Reading a nanobody interface on the Bacillaceae flagellar protein FliJ

Target, flagellar FliJ protein from Bacillaceae (possibly a single domain of it): MTFSFSLQQVMDVKKHDQIQAKKQVDLARDSFERTATSLYERLKEKETLEKSVQSNQALGMKVSECVQTALYLSQLEKVILKMKEETDHARMEMQKREEQFQLTARSHKQFERLKERQAQQYEQDERKREQQQMDEISVNQFNRVLIG
Starting nanobody, the first reference, with residues counted straight along the chain: QVQLVESGGGLVQPGGSLRLSCAASGSISDIFVMGWYRQAPGKQRELVAHIIADVIAKYADSVKGRFTISRDNAKNTVYLQMNSLKPEDTAVYYCNEERLVLNSNGKLSLSPGDSWGQGTQVTVSS

Here is the predicted structure of the unmutated complex.
């Protein structure tokens, strides 16, 4: 007889859950990376433009250019604040999915350990049965010679 | 003042490896970007690699595939693993950081690290 794990179907479901949770981590990580990168790029754009405005004011900038640049900077600031919120939400979602993945990984590992323990017990029990069987064969062979 | 201390440079033969360290004297929880820069004699300082938001590594084309940036938050340290070094990698290497600051008028900005350390010399020569 070979070892058969009675909870194998449950363990397979837990493995499937682990694989699906990992996919959700990867999606959330990609989303976070995109939003954080965009936030960084807009912050650098604002920084560069602000430095350019300071330099141009020292060199004499047209009033119409100052007004247009101020309007653009105002819009850029609104976009940056929205991106900060989006980045914070994406980070939280990534952390949540990572925690969920760790829970599914632990759950699957618990079944792996149970299977290992049951397999070890099965092998011990098979060795005990084989030894008892050999002892019984030897006693029966001895009894046949004496009786026989 | 936040101090960044570069270390790990040295003289190495072409094809060799070095690992640079950038240790921060204070908490790095606020740091949005950590970066490695280099300056060869007679040239302008250039970006080599940076980590955005603690997880996103970006590299200059000239080092992509050979250099790896990493961050150890527990040690407040950023590393640059440099493999397959070439003579053109010879430079003083600096680290720098940028933090997100929400000022009193509600505007979000990067607070640039204007203080550059002494750097660490990397020399690739036979």
């Amino acid at each position: 007889m070979t070892f058969s794990f009675s909870l194998q179907q449950v363990m397979d479901v837990k493995k499937h859950d682990q694989i699906q949770a990992k996919k959700q981590v990867d999606l959330a990580r990609d989303s976070f990376e995109r939003t954080a990168t965009s936030l960084y790029e807009r912050l650098k754009e604002k920084e560069t433009l602000e430095k350019s405005v300071q330099s141009n004011q020292a060199l004499g900038m047209k009033v119409s250019e100052c007004v247009q640049t101020a309007l653009y900077l105002s819009q850029l600031e609104k976009v940056i604040l929205k991106m900060k919120e989006e980045t914070d939400h994406a980070r939280m979602e990534m952390q949540k999915r990572e925690e969920q993945f760790q829970l599914t990984a632990r759950s699957h590992k618990q079944f792996e350990r149970l299977k290992e323990r049951q397999a070890q017990q099965y092998e011990q029990d098979e060795r005990k049965r084989e030894q008892q069987q050999m002892d019984e064969i030897s006693v029966n062979q001895f009894n046949r010679v004496l009786i026989g | 003042q936040v101090q960044l201390v570069e270390s790990g440079g040295g003289l190495v033969q072409p094809g060799g490896s070095l690992r640079l360290s950038c240790a921060a004297s204070g908490s790095i929880s606020d740091i949005f970007v950590m970066g490695w820069y280099r300056q060869a004699p007679g040239k302008q300082r250039e970006l080599v690699a940076h980590i955005i938001a603690d997880v996103i590594a970006k590299y200059a084309d000239s080092v992509k595939g050979r250099f790896t940036i990493s961050r150890d938050n527990a040690k407040n340290t950023v590393y640059l693993q440099m493999n397959s070094l070439k003579p053109e990698d010879t430079a003083v290497y600096y680290c720098n950081e940028e933090r997100l600051v929400l000022n009193s008028n509600g505007k979000l900005s990067l607070s640039p690290g204007d203080s550059w350390g002494q750097g660490t010399q990397v020399t690739v020569s036979s």

Nothing here was measured in a laboratory: the structures are modelled, and each effect was called from how a structure prediction model scored the interface.

The first mutant carries two substitutions in CDR3, K107H and L110V. Together they are predicted to strongly destabilize the complex, and the reference stays as it was. In the reference, binder Lys107 lies against target Glu77, while binder Leu110 fills a patch made by target Tyr40, Leu43 and Lys44. The mutant is not placed reliably, so its own contacts cannot be read. Valine is shorter than leucine and may fill that patch less well, but the histidine changed at the same time and the two effects cannot be separated here.

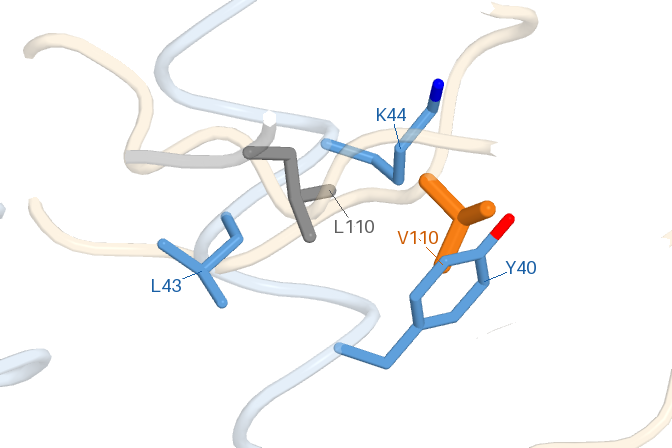
L110V laid onto the reference pose, with the old side chain in gray, the new one in orange and target Tyr40, Leu43 and Lys44 in blue. Dashes in these pictures mark polar contacts in a single prediction; the text goes by what most predictions agree on, which may be fewer bonds.

V33L changes one CDR1 residue, a valine resting on target Tyr40. This mutant is predicted to destabilize the complex, so Val33 is kept. Leu33 still touches Tyr40, and nearby binder Val55 even picks up target Glu33, but binder Leu110 loses its contact with target Lys44. The slightly larger side chain may disturb its surroundings, although such small shifts in contact do not fully explain the result.

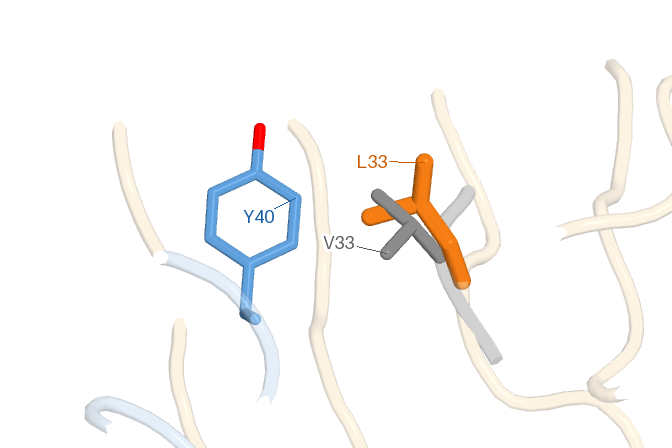
V33L beside target Tyr40.

At the same position, V33Y puts a large aromatic residue where the valine sat. The complex is predicted to be strongly destabilized, and the reference is unchanged. No dependable placement comes out for this mutant, so only the old contact, Val33 against target Tyr40, is known. Tyrosine is far bulkier than valine and adds a polar hydroxyl, and the likeliest reading is that this spot has no room for it.

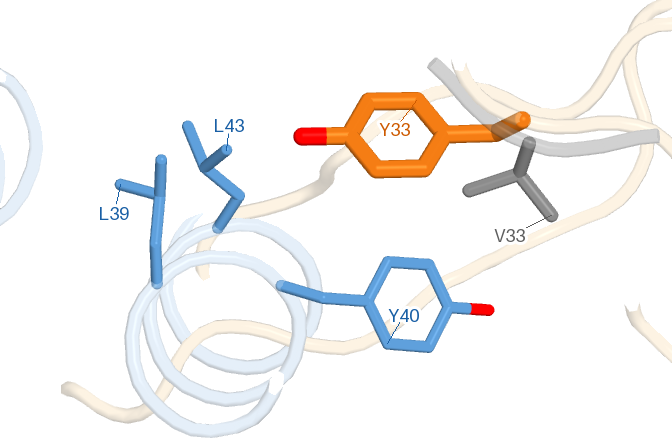
V33Y laid onto the reference pose, near target Leu39, Tyr40 and Leu43.

The next mutant pairs V33I in CDR1 with S109E in CDR3. It, too, is predicted to destabilize the complex strongly, and neither substitution is kept. Binder Ser109 sits at the edge of the interface, only just within reach of target Leu43 and Lys46. The model gives no trustworthy position for Ile33 or Glu109. A glutamate might have been expected to suit the positive Lys46, yet the prediction shows no benefit from it, and the contacts do not say which substitution does the harm.

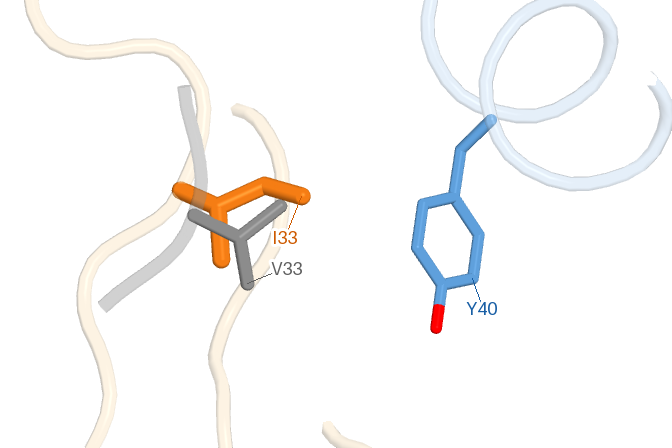
V33I beside target Tyr40.

K107T and L108Y alter two neighbors in CDR3. The pair is predicted to be strongly destabilizing, and the reference stands. Binder Leu108 is a central residue: its side chain lies among target Leu43, Ile80 and Lys84, and its backbone hydrogen-bonds to target Lys46 and Glu77. Lys107 beside it covers Glu77. The mutant's interface cannot be read with confidence. Tyrosine is larger and more polar than leucine, which may not suit a mostly greasy pocket, while threonine is too short and uncharged to stand in for lysine; either could be responsible.

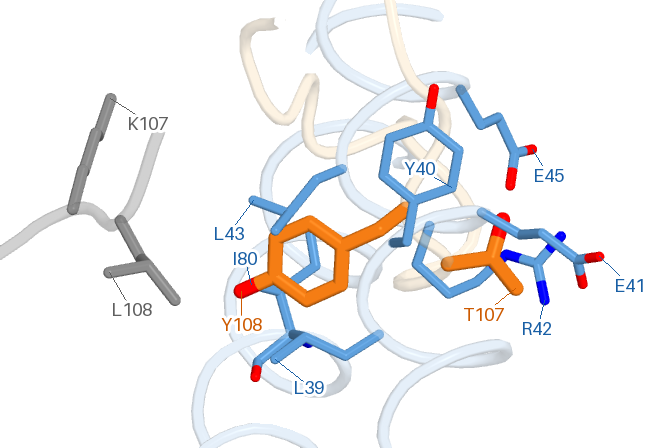
L108Y and K107T laid onto the reference pose, with target Leu39, Tyr40, Glu41, Arg42, Leu43, Glu45 and Ile80.

L108F and L110F replace both of the CDR3 leucines with phenylalanine. This double mutant is predicted to destabilize the complex strongly, and both leucines remain. They sit on neighboring parts of the target, Leu108 on Leu43, Ile80 and Lys84, and Leu110 on Tyr40, Leu43 and Lys44. Again the modelled pose is too uncertain to interpret. Phenylalanine keeps the greasy character but is wider and flatter, so the cause may be shape rather than polarity, at one position or both.

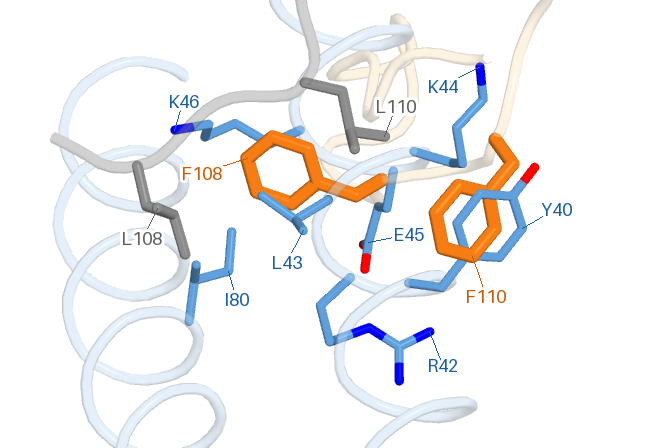
L108F and L110F laid onto the reference pose, with target Tyr40, Arg42, Leu43, Lys44, Glu45, Lys46 and Ile80.

L100F joins L110F in another CDR3 mutant, which is predicted to leave the stability of the complex about where it was. The reference is retained. Here the binder settles elsewhere on the target: Phe100 lies on target Leu71, Tyr72 and Gln75, and Phe110 on Tyr72, whereas Leu100 had touched Lys84. Two added aromatic rings plausibly favor a surface that offers a tyrosine of its own. Because the pose differs, this result says little about how either phenylalanine would fare at the original site.

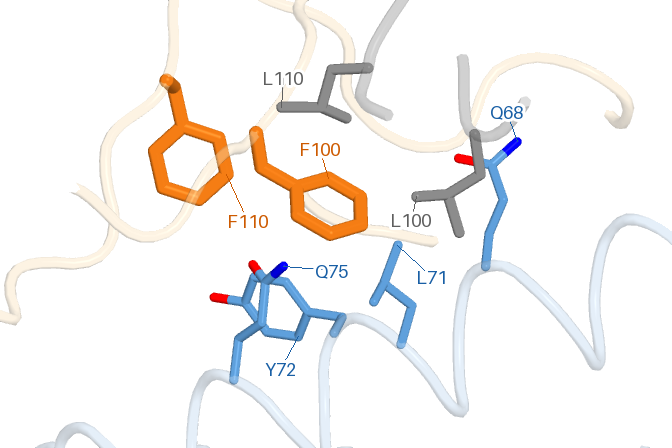
L100F and L110F in the mutant's pose, with the reference binder laid onto it and target Gln68, Leu71, Tyr72 and Gln75 shown.

F32L in CDR1 comes with G106Q in CDR3. The combination is predicted to strongly destabilize the complex, so the reference does not change. Binder Phe32 covers target Leu39 and Tyr40; Gly106 only skirts Glu77 and Leu81. The mutant has no reliable pose. Leucine gives up the aromatic ring that faces Tyr40, and glutamine adds bulk where there was no side chain, so each offers a plausible reason and neither is isolated.

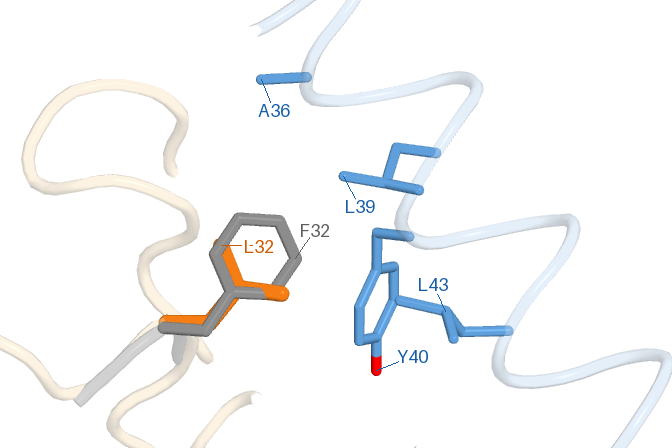
F32L near target Ala36, Leu39, Tyr40 and Leu43.

E98R reverses the charge of a single CDR3 residue. It is predicted to stabilize the complex, and Arg98 becomes part of the reference. Glu98 had formed a salt bridge with target Lys44 while lying uncomfortably close to the like-charged Glu47. Arg98 does the opposite, bridging to Glu47 with Lys44 now the like-charged neighbor. Leu108 also loses its backbone hydrogen bond to Glu77. One attraction and one repulsion are exchanged for another of each, so the contacts alone do not show why arginine comes out ahead.

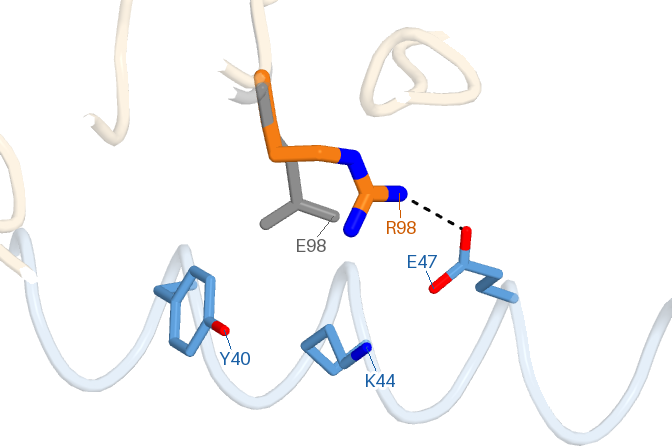
E98R beside target Tyr40, Lys44 and Glu47.

R98Y tests the same position with an uncharged aromatic residue. This mutant is predicted to destabilize the complex, and Arg98 stays. Tyr98 finds no lasting partner on the target, so the salt bridge to Glu47 disappears. A second one, between binder Asp54 and target Arg91, goes as well, while Leu108 gains contact with target Leu43. The likely reason is that tyrosine cannot replace a full positive charge beside a glutamate.

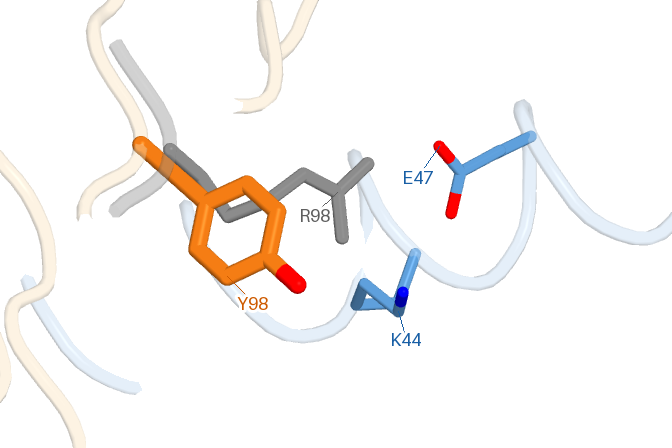
R98Y near target Lys44 and Glu47.

A53H in CDR2 is combined with R98N in CDR3. The mutant is predicted to be strongly destabilized relative to the reference, which is kept. Ala53 touches target Phe32, and its backbone hydrogen-bonds to target Arg91; His53 keeps only the contact with Phe32. Asn98 has no steady contact, so the bridge to Glu47 is gone, as is the one from Asp54 to Arg91. Binder Ile52 does gain target Ala36. Losing charge pairing probably matters, but the share owed to the bulkier histidine is unknown.

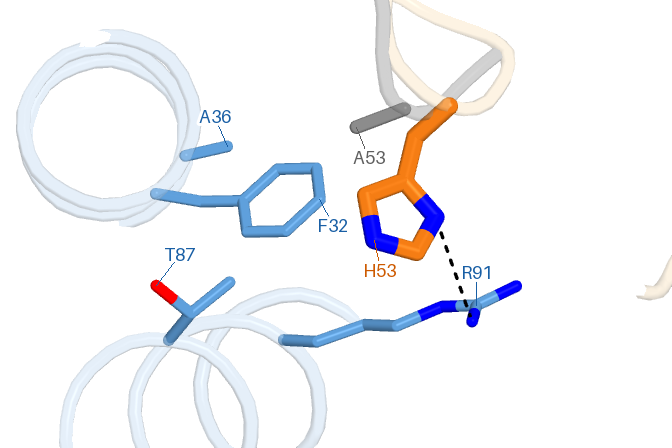
A53H near target Phe32, Ala36, Thr87 and Arg91.

L110F is made alone on the reference carrying Arg98. It is predicted to have next to no effect on the stability of the complex, and Leu110 is retained. Phe110 rests on the same three target residues as the leucine, Tyr40, Leu43 and Lys44, though the salt bridge from Asp54 to Arg91 is lost. Both side chains are large and greasy, which probably explains why one can stand in for the other.

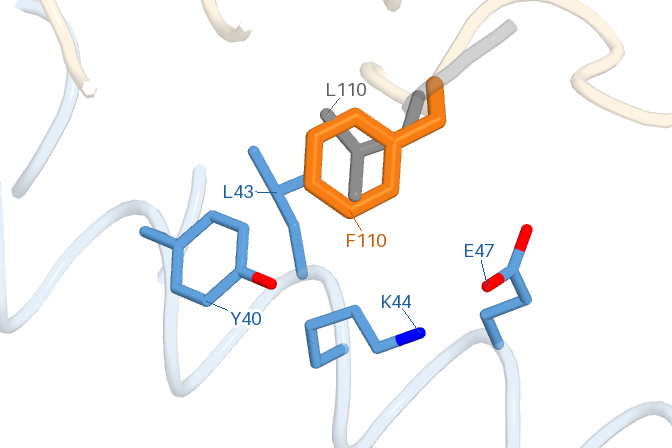
L110F with target Tyr40, Leu43, Lys44 and Glu47.

I56K in CDR2 and L100I in CDR3 are introduced together. The pair is predicted to stabilize the complex, and both substitutions enter the reference. Lys56 still lies against target Glu33, now with an opposite charge to offer. Ile100 touches target Leu39 and Leu43 as well as Lys84, where Leu100 had reached only Lys84. Around them, binder Phe32 gains Ala36 and Leu43, and Ile52 gains Ala36, while the bridge from Asp54 to Arg91 is missing. Wider greasy contact may be the reason, but credit cannot be divided between the two.

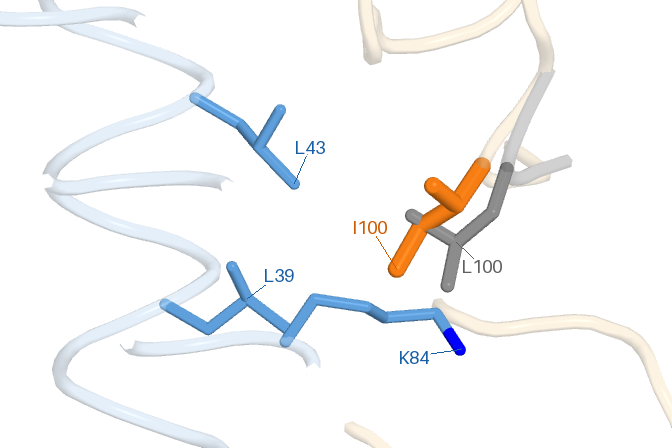
L100I with target Leu39, Leu43 and Lys84.

F32S in CDR1 is paired with K107L in CDR3. The double mutant is predicted to destabilize the complex, and the reference holds. Phe32 had covered target Ala36, Leu39, Tyr40 and Leu43; Ser32 makes no steady contact with any of them. Leu107 still lies on Glu77. Binder Asp30 gains a salt bridge to target Arg91 and binder Ile31 reaches target Phe32, but Ser109 loses its hydrogen bond to Lys46. Serine is too small and polar to cover that greasy patch, which is the likelier cause, though not a proven one.

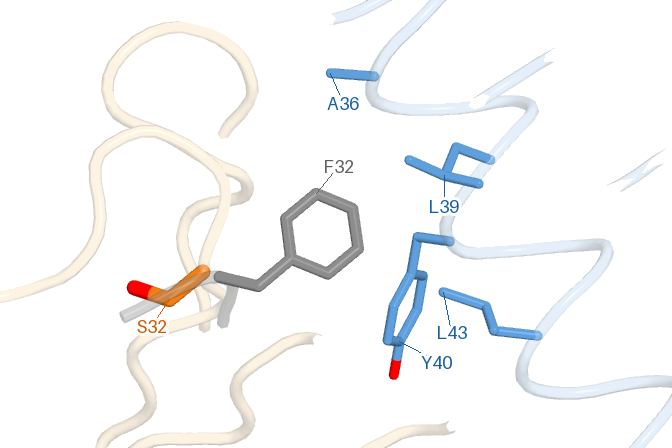
F32S near target Ala36, Leu39, Tyr40 and Leu43.

K56Y and K107H change one residue in CDR2 and one in CDR3. Together they are predicted to leave the complex about as stable as before, and the reference is not replaced. Tyr56 stays on Glu33 and adds target Thr37; His107 stays on Glu77 and hydrogen-bonds to it. Against that, binder Lys58 loses its salt bridge to target Glu41. These gains and losses may roughly cancel.

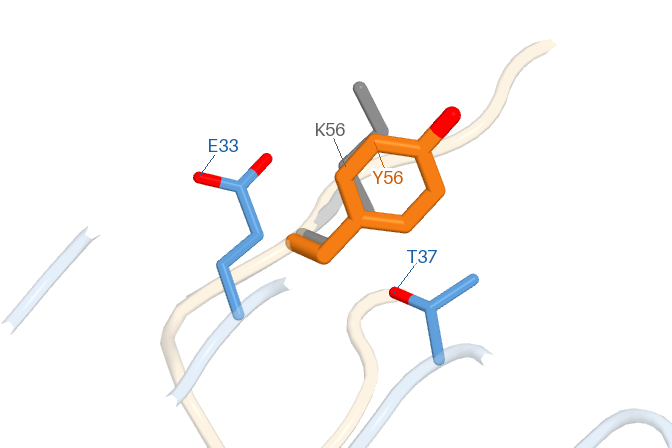
K56Y beside target Glu33 and Thr37.

S109A and L110H are adjacent substitutions in CDR3. They are predicted to strongly destabilize the complex, and the reference is kept. Ser109 had hydrogen-bonded to target Lys46, and Leu110 had covered Leu43 and Lys44. Ala109 touches nothing steadily, and His110 comes only marginally near Glu50. The Lys58 bridge to Glu41 and the Lys107 contact with Glu77 also vanish, while the backbone hydrogen bond of Leu108 moves from Lys46 to Glu77. A polar histidine is probably a poor substitute for leucine on a greasy patch, but the loss of the serine may contribute.

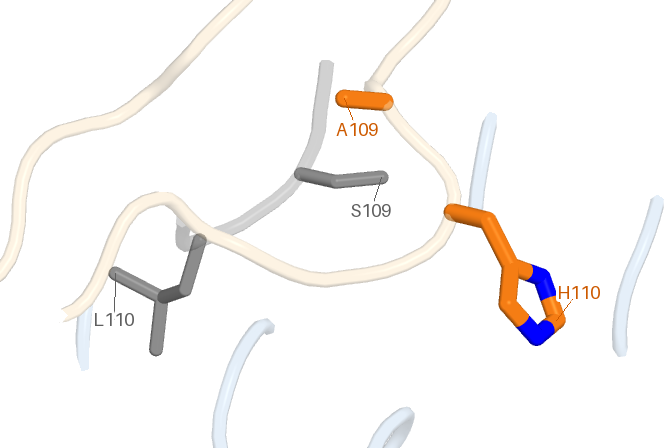
L110H and S109A in the mutant's pose, with the reference binder laid onto it; no target residue is close enough to be drawn.

I52L in CDR2 accompanies I100T in CDR3. This mutant is predicted to destabilize the complex, leaving the reference in place. Leu52 keeps target Ala36 and Tyr40 and adds Thr37, but Thr100 has only a marginal hold on Leu43 and Lys84 and none on Leu39. Lys107 gains a salt bridge to Glu77, yet the one from Lys58 to Glu41 is lost. Threonine's smaller, more polar side chain is the more likely weakness, since Leu52 loses no contact of its own.

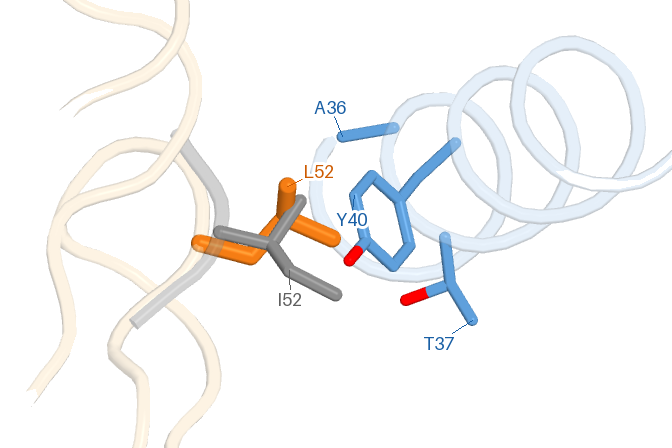
I52L with target Ala36, Thr37 and Tyr40.

The best design overall is therefore the reference carrying I56K, E98R and L100I. It is predicted to be far more stable in complex than the starting nanobody, although its modelled interface earns only moderate confidence.

Final nanobody: QVQLVESGGGLVQPGGSLRLSCAASGSISDIFVMGWYRQAPGKQRELVAHIIADVKAKYADSVKGRFTISRDNAKNTVYLQMNSLKPEDTAVYYCNERRIVLNSNGKLSLSPGDSWGQGTQVTVSS

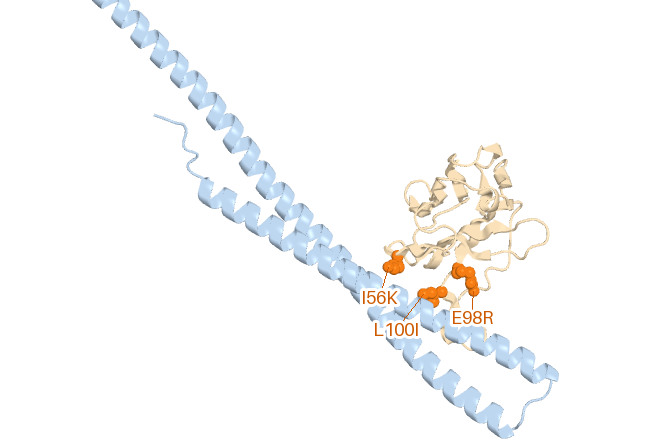
The whole final complex, with the target in pale blue, the binder in pale orange and the side chains that differ from the start as orange spheres.

What the predictions favor is a greasy center with charges placed around it. The center of the target site is Ala36, Leu39, Tyr40 and Leu43, with Ile80 and Leu81 alongside. Binder position 32 appears to want phenylalanine, since leucine and serine both came out worse, though each had a companion substitution. Position 33 wants valine: leucine and tyrosine were each unfavorable alone, and isoleucine was no better in a pair. Position 108 looks best as leucine, because both pairs that put an aromatic there did badly. Position 110 needs a large greasy side chain; phenylalanine matched leucine when tested alone, while valine and histidine appeared only in failing pairs. At position 100, isoleucine is favored and threonine probably too weak, while phenylalanine was seen only in a shifted pose.

Around that center, charge should answer charge. Arginine at 98 faces Glu47 and is preferred to glutamate and tyrosine, with asparagine also faring badly in a pair. Position 56, beside Glu33, accepts lysine or tyrosine. At 107, next to Glu77, lysine serves well and histidine seems tolerable, as its one clear failure came alongside L110V. Lys58 can pair with Glu41, but that bridge comes and goes between models and is not a firm requirement.

Some positions are best left alone until they are tested singly: Ala53, Gly106 and Ser109 changed only in pairs that were predicted to do much worse. The main things to avoid are extra bulk at 33, small or polar side chains facing the greasy center, and the loss of the positive charge at 98.